The target was a TfoX N-terminal domain-containing protein from Paracoccaceae.

Target sequence: MAAPQVFTDFIDEMRAEAPNLEITQMFGKPCAKLGGGKPVLSFYQDSMVFKLGVTRVQEIFATHLEAVPFDPSGKGRPFKDWVQVPEGIDTDWQALAREALGLK

Starting minibinder: MSPEELARVLARRLAERFAGESEYYKVEDMDLWVQVTFNVDGRVDSIDIIIITEERFLFIENAGDGKAVELSFDEVIEELEKIKRRLEAQ

Backbone model:
């Protein structure tokens, strides 16, 4: 199943800093991981999704007004350590991806 | 029981039912959910299982339509076995 072009373009850009990023699937959605690792990036509802941990996710909600909980099943069960950030929050996607990937 | 403990319990139960350390089957604890991956001669399917309770789960097959189906544990086992047999029969 093909990932959206927006997501594949973003992952290609991030490969400049993380050349072993792999695209795979979780919850019927595209995601990305470092080789040998677990997924930390995904794409859902035209938004990037980041695994940042519970504490950092709570900080993101306080500073990114359009950020929403990641609820991949659509059944009101969001994962507390992931955050969904819509397009329109400029340059922050690259910074958030770096954090999820463990980059500076 | 915490969600992380429930995910570990589910991963163990699934690993026990699908037996062993076959290269064709991988059960991964993803901290808050479980992913099962089948790879049979390059034919790959993976399934994400979200825990609602100890007896109720959401089942999402990545090679399918990606929609979550609510299943009991026995139904999760039945669906995984159907997928395994399908992949092995090709």
């Amino acid at each position: 199943m093909a990932a959206p072009q927006v997501f594949t373009d973003f992952i290609d850009e991030m490969r400049a800093e993380a050349p072993n990023l792999e695209i795979t699937q979780m919850f019927g959605k595209p995601c990305a991981k470092l080789g040998g690792g677990k997924p930390v990036l995904s794409f859902y509802q035209d938004s990037m999704v980041f695994k940042l941990g519970v504490t950092r996710v709570q900080e993101i909600f306080a500073t990114h007004l359009e950020a929403v909980p990641f609820d991949p099943s659509g059944k009101g069960r969001p994962f507390k350590d992931w955050v969904q950030v819509p397009e329109g929050i400029d340059t922050d996607w690259q910074a958030l991806a770096r954090e999820a990937l463990g980059l500076k | 029981m915490s969600p992380e403990e429930l995910a570990r319990v589910l991963a163990r139960r699934l690993a026990e039912r699908f037996a062993g350390e076959s290269e064709y089957y991988k059960v991964e604890d993803m901290d808050l959910w479980v992913q099962v991956t089948f790879n049979v001669d390059g034919r790959v399917d993976s399934i994400d299982i979200i825990i609602i309770t100890e007896e109720r789960f959401l089942f999402i097959e990545n090679a399918g339509d990606g929609k979550a189906v609510e299943l009991s544990f026995d139904e999760v086992i039945e669906e995984l076995e159907k997928i395994k047999r399908r992949l092995e029969a090709q």

Every structure and outcome here was predicted by computation, and none was measured.

Step 1 changed binder Val9 to Arg and Leu58 to Tyr, and was predicted to weaken binding. Leu58, on the fourth strand, had rested against target Lys75, while Val9, in the first helix, had no lasting target contact. The variant could not be placed reliably, so the cause stayed open.

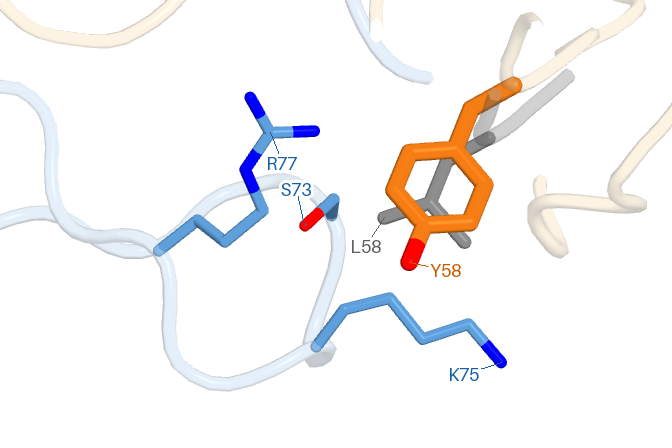
Leu58 to Tyr, with the old side chain gray, the new one orange, and target Ser73, Lys75 and Arg77 blue. The close-ups each come from a single predicted structure, whose polar contacts are dashed; the discussion ignores those that don't recur across predictions.

In step 2, binder Leu58 to Glu with Asn62 to Phe was predicted to weaken binding greatly. Asn62, in a loop, had touched target Gln25 and hydrogen-bonded to the backbone of target Gly28. A phenyl ring cannot make that bond, a possible cost, though no dependable complex emerged to show it.

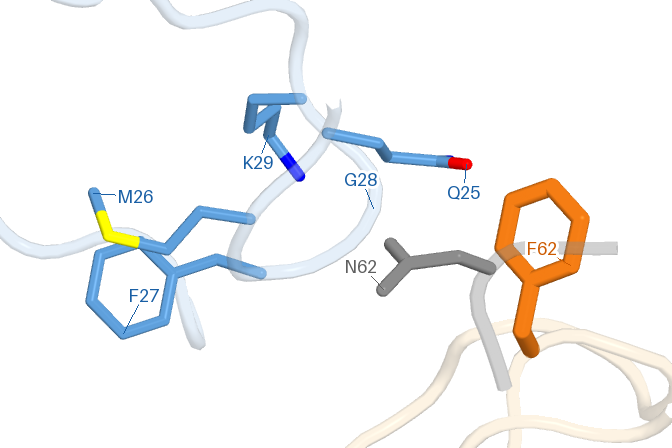
Asn62 to Phe, with target Gln25 through Lys29.

Step 3, binder Asp29 to Trp and Asp48 to Phe, sharply weakened predicted binding. Asp29, on the first strand, had bonded to target Lys38 through a backbone hydrogen bond. Asp48, on the third, had lain against target Met26 and Phe27 and hydrogen-bonded to the latter's backbone. A bulky ring may not suit that polar spot, but the new arrangement was uncertain.

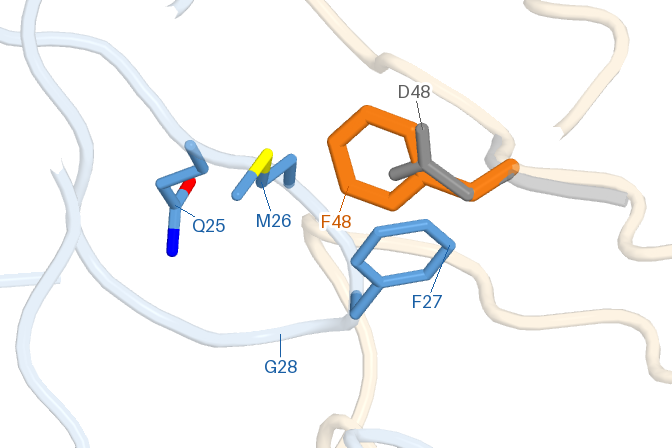
Asp48 to Phe, overlaid on the earlier pose, with target Gln25 through Gly28.

Step 4 took binder Met30 to Gln and Leu32 to Trp, and was predicted to weaken binding. In this loop, Met30 had contacted target Lys38 and Pro39, and Leu32 target Phe79. The binder shifted, with Gln30 meeting target Lys80 and Trp32 finding no steady partner. Binder Asp31 lost its salt bridges to target Lys38 and Lys51, and new ones elsewhere apparently did not compensate.

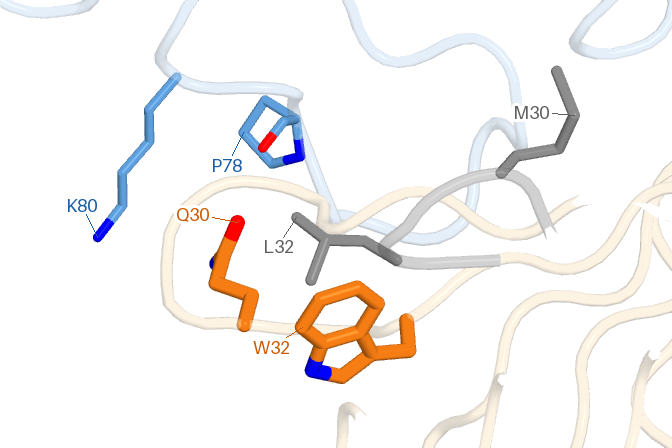
Met30 to Gln and Leu32 to Trp, with the old binder overlaid on the new pose near target Pro78 and Lys80.

Binder Gln35 to Tyr and Ala68 to Trp, in step 5, were predicted to weaken binding severely. Gln35, on the second strand, had hydrogen-bonded to the backbone of target Gln25, and loop residue Ala68 had grazed target Ser73 and Lys75. A lost bond or crowding could have been responsible, but the model was too uncertain to tell.

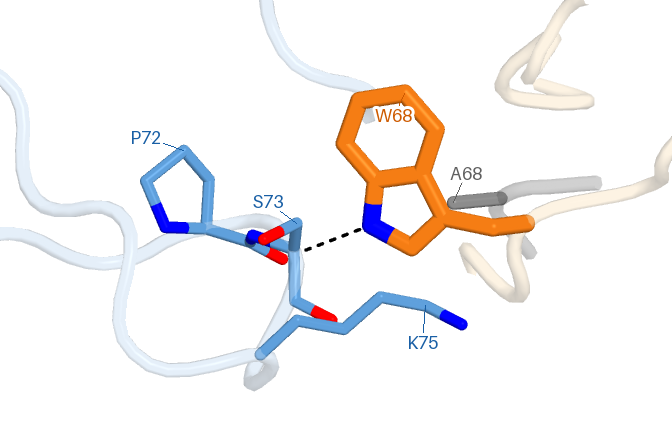
Ala68 to Trp, with target Pro72, Ser73 and Lys75.

Step 6 made binder Leu58 to Tyr alone, which greatly weakened predicted binding. Leucine had leaned on target Lys75, whereas the tyrosine variant had no trustworthy placement. The larger ring seemed poorly tolerated in the starting design, which remained the current lead.

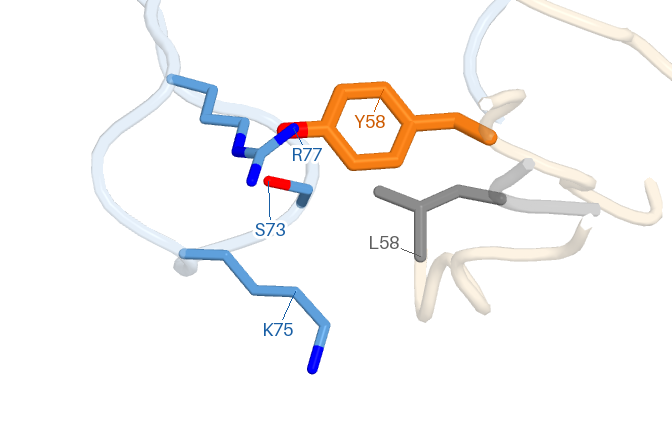
Leu58 to Tyr, with target Ser73, Lys75 and Arg77.

Step 7 paired binder Ile50 to Arg with Ile52 to Leu, and was predicted to weaken binding substantially. Ile50, on the third strand, had sat against target Phe27 and Phe79, and Ile52, in the following loop, against target Arg77. Burying a charge between aromatic rings was a plausible penalty, although the new contacts could not be established.

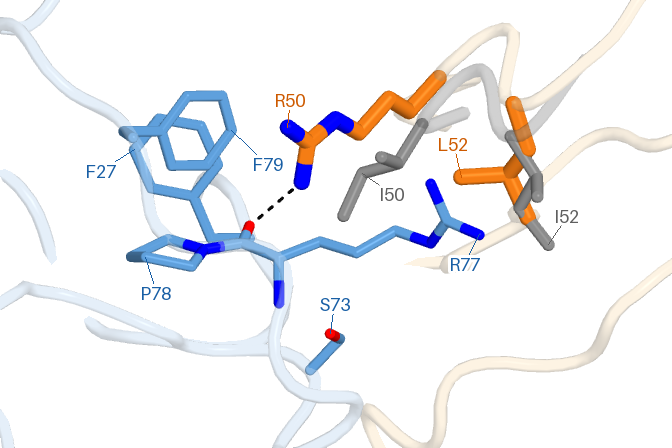
Ile50 to Arg and Ile52 to Leu, with target Phe27, Arg77 and Phe79.

Step 8, binder Leu32 to Ala, was predicted to strengthen binding. Alanine still reached target Phe79, suggesting that a methyl group sufficed and let the loop settle differently. Binder Ile50 and Leu58 picked up target Ser73, and Ile52 exchanged packing for a backbone hydrogen bond with target Arg77. Binder Gln35 lost its bond to target Gln25, and Leu58 left target Lys75. This variant became the current lead.

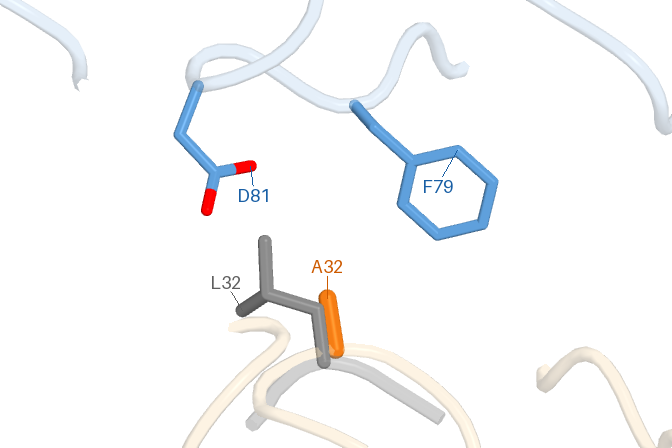
Leu32 to Ala, with target Phe79 and Asp81.

In step 9, binder Ile51 to Pro with Leu58 to Tyr was predicted to strengthen binding greatly. Where leucine had met only target Ser73, tyrosine also reached target Lys75 and Arg77, whose long side chains can lie along an aromatic ring. Position 51, on the third strand, merely brushed target Arg77 before and after. Binder Gln35 regained its bond and Asn62 added one to the backbone of target Phe27, while binder Glu70 lost a salt bridge to target Lys75. Given step 6, tyrosine probably needed Pro51, Ala32 or both to fit. Both mutations were carried forward.

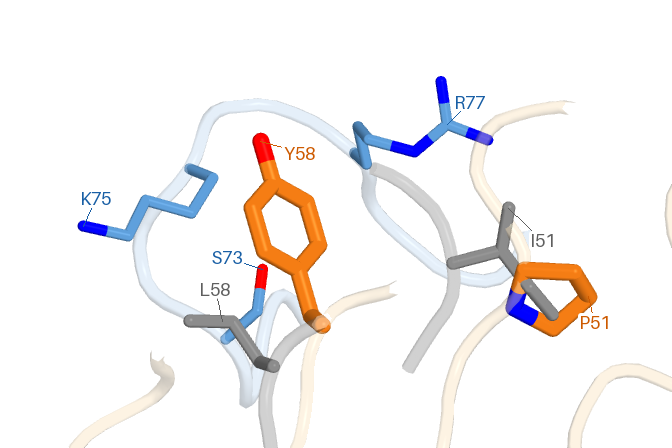
Leu58 to Tyr and Ile51 to Pro, with target Ser73, Lys75 and Arg77.

Step 10 changed binder Phe38 to Val and Ile47 to Ala, and strengthened predicted binding. Neither position, on the second and third strands, held a steady target contact before or after, so the contacts did not explain the gain. Both mutations joined the current lead.

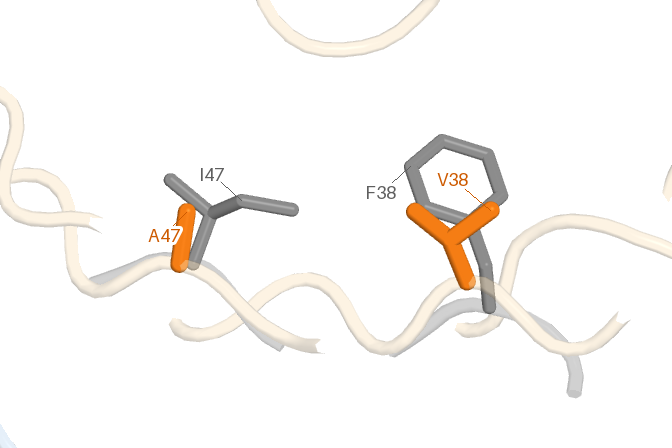
Phe38 to Val and Ile47 to Ala, with no target residue near enough to draw.

Binder Trp33 to Met, in step 11, was predicted to weaken binding sharply. The loop tryptophan had nestled among target Met26, Phe27, Phe79 and Trp82. Methionine no longer reached Trp82, and binder Asp48 and Ile50 lost their packing against target Phe27. The broad indole ring seemed both to fill this hydrophobic patch and to keep its neighbours seated.

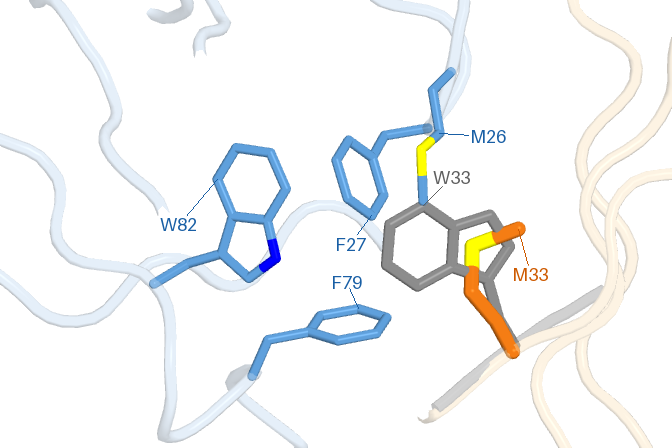
Trp33 to Met, with target Met26, Phe27, Phe79 and Trp82.

Step 12 combined binder Trp33 to Leu with Ile52 to Gly, and predicted binding weakened severely. No credible bound arrangement was found. Leucine offered less surface to the target's aromatic patch, and glycine had no side chain to lay against target Arg77, so either could have contributed.

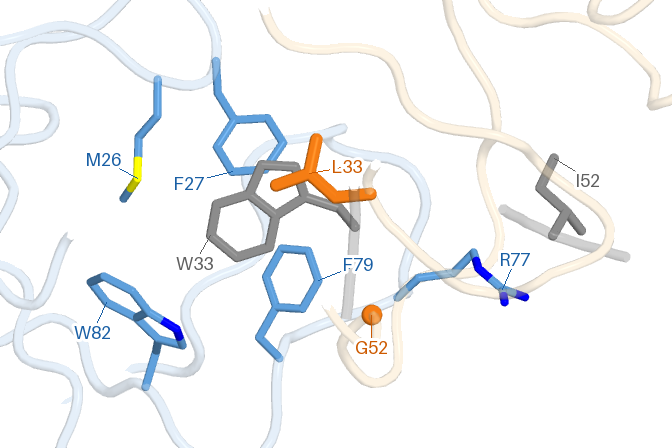
Trp33 to Leu and Ile52 to Gly, overlaid on the earlier pose, with target Phe27, Arg77, Phe79 and Trp82.

Step 13, binder Tyr58 to Asp, was predicted to weaken binding greatly. Aspartate formed salt bridges with target Lys75 and Arg77 in place of the ring's packing. The binder moved, however, separating its Asp31 from target Lys38 and its Trp33 from target Trp82. Matching the charges with a short side chain apparently cost more elsewhere than it gained.

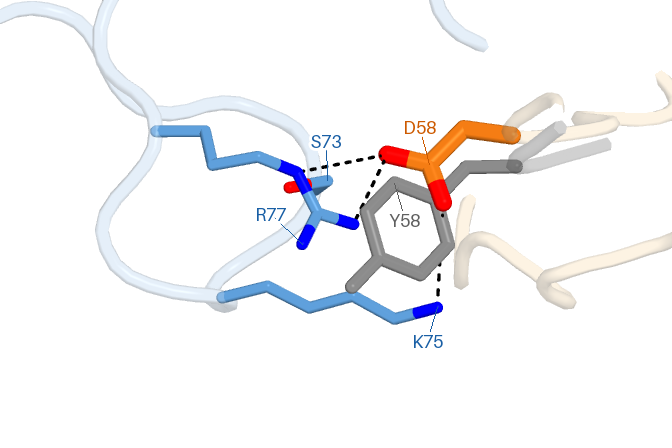
Tyr58 to Asp, with target Ser73, Lys75 and Arg77.

In step 14, binder Ile60 to Met and Asn62 to Tyr left predicted binding about the same. Met60, on the fourth strand, kept target Phe27 and added Pro72 and Ser73. Tyr62 gave up the hydrogen bonds to the target backbone at Phe27 and Gly28 for one at Met1. Gains and losses may have cancelled, and neither mutation was kept.

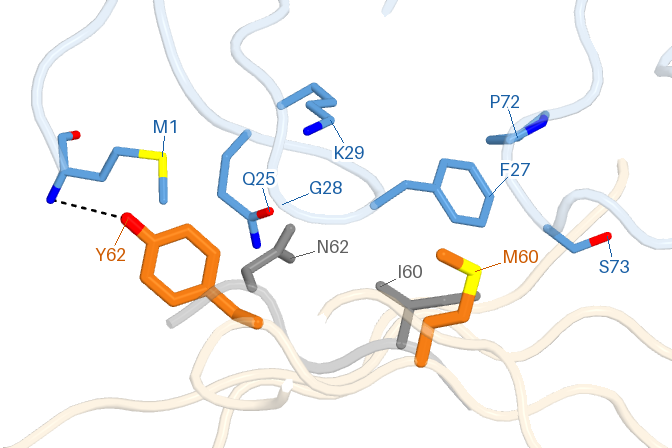
Asn62 to Tyr and Ile60 to Met, with target Met1, Phe27, Gly28, Pro72 and Ser73.

Step 15 took binder Ile52 to Lys and Gly66 to Asn, with essentially no change in predicted binding. Lysine lay against target Arg77 as isoleucine had, perhaps through its hydrocarbon stem, and loop residue Asn66 reached target Gly28. The extra contact brought no evident net benefit, and the current lead stood.

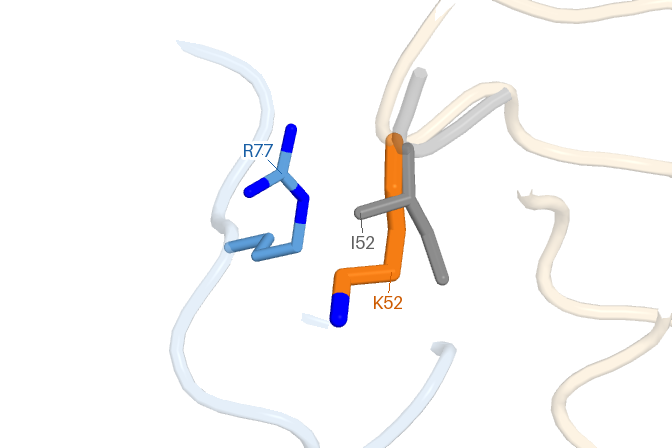
Ile52 to Lys, with target Arg77.

Binder Asp48 to Ala with Tyr58 to Phe, in step 16, was predicted to weaken binding by a wide margin. Phe58 still covered target Lys75 and Arg77. Ala48 touched target Phe27 but lost the bond to its backbone and the contact with target Met26, while binder Trp33 slipped off target Trp82. This pointed toward position 48, though the missing tyrosine hydroxyl could not be ruled out.

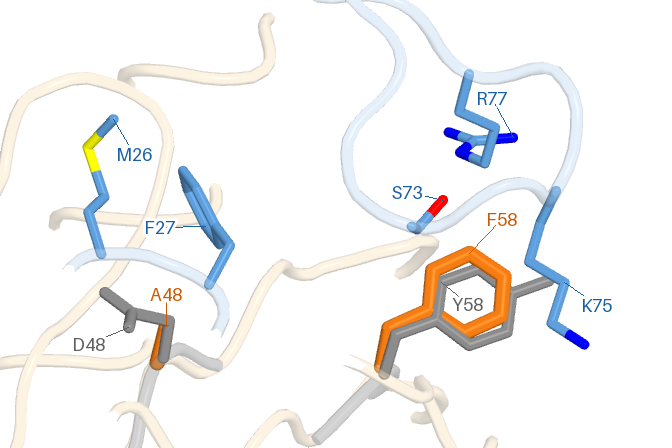
Tyr58 to Phe and Asp48 to Ala, with target Met26, Phe27, Lys75 and Arg77.

Step 17, binder Asp29 to Gln and Asn62 to Gln, weakened predicted binding. Position 29 only skimmed target Lys38 either way. Gln62 hydrogen-bonded to the target backbone at Gln25 instead of Phe27 and Gly28, suggesting that the longer amide fitted differently. Binder Asp31 also came near the like charge of target Asp81.

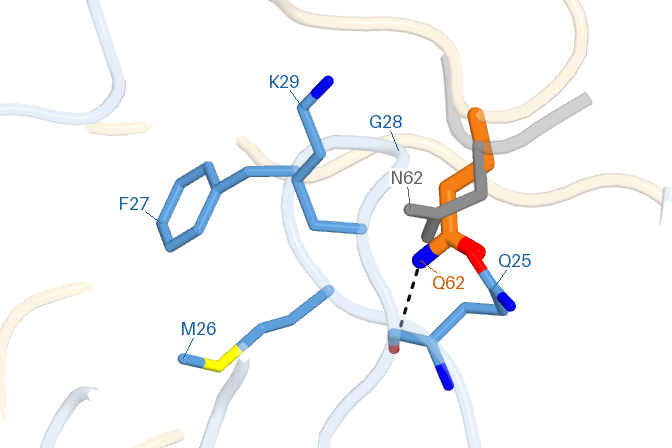
Asn62 to Gln, with target Gln25 through Lys29.

Step 18 changed binder Asp31 to Leu and Asn62 to Asp, and was predicted to weaken binding greatly. Leucine could not keep the salt bridges to target Lys38 and Lys51, and aspartate lacks asparagine's side-chain hydrogen-bond donor. Either loss might have mattered, but the variant gave no reliable complex to inspect.

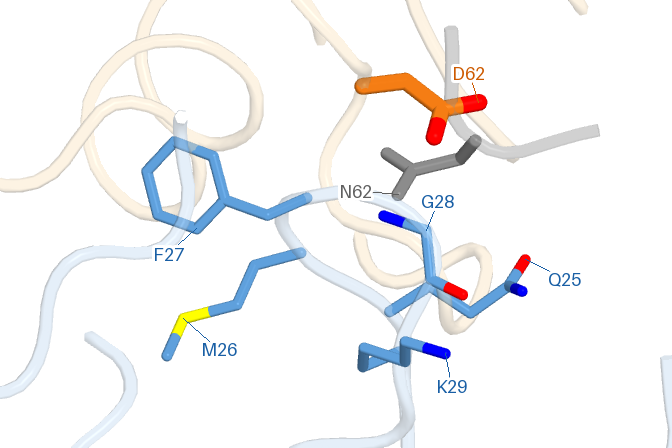
Asn62 to Asp, overlaid on the earlier pose, with target Gln25 through Lys29.

The best design overall came from step 10 and carried Leu32 to Ala, Phe38 to Val, Ile47 to Ala, Ile51 to Pro and Leu58 to Tyr. Its interface was modelled with confidence, and it was predicted to bind far more strongly than the start.

Final minibinder: MSPEELARVLARRLAERFAGESEYYKVEDMDAWVQVTVNVDGRVDSADIIPITEERFYFIENAGDGKAVELSFDEVIEELEKIKRRLEAQ

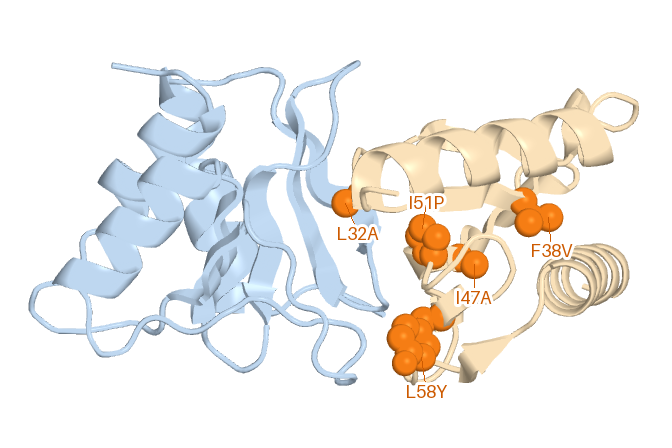
The final complex, with the target pale blue, the binder pale orange, and side chains that differ from the start as orange spheres.

The predictions favored a hydrophobic centre, with binder Trp33 spanning target Met26, Phe27, Phe79 and Trp82, supported by binder Ile50, Ile60 and a small Ala32. Around it they favored polar groups of suitable reach: binder Gln35, Asp48 and Asn62 for the target backbone from Gln25 to Gly28, and binder Asp31 for target Lys38 and Lys51. Evidence for these polar positions came only from modelled contacts and paired mutations. Against target Lys75 and Arg77, tyrosine at binder position 58 was preferred to aspartate, but it fared well only in designs that also had Ala32 and Pro51. The smaller binder Val38 and Ala47 helped as a pair, away from the interface.

The predictions disfavored shrinking binder Trp33 or trading the ring at 58 for a short acid. Less certainly, they argued against bulk at 32, charge at 50, and removing the aspartates at 31 and 48. Added contacts or salt bridges did not by themselves strengthen predicted binding.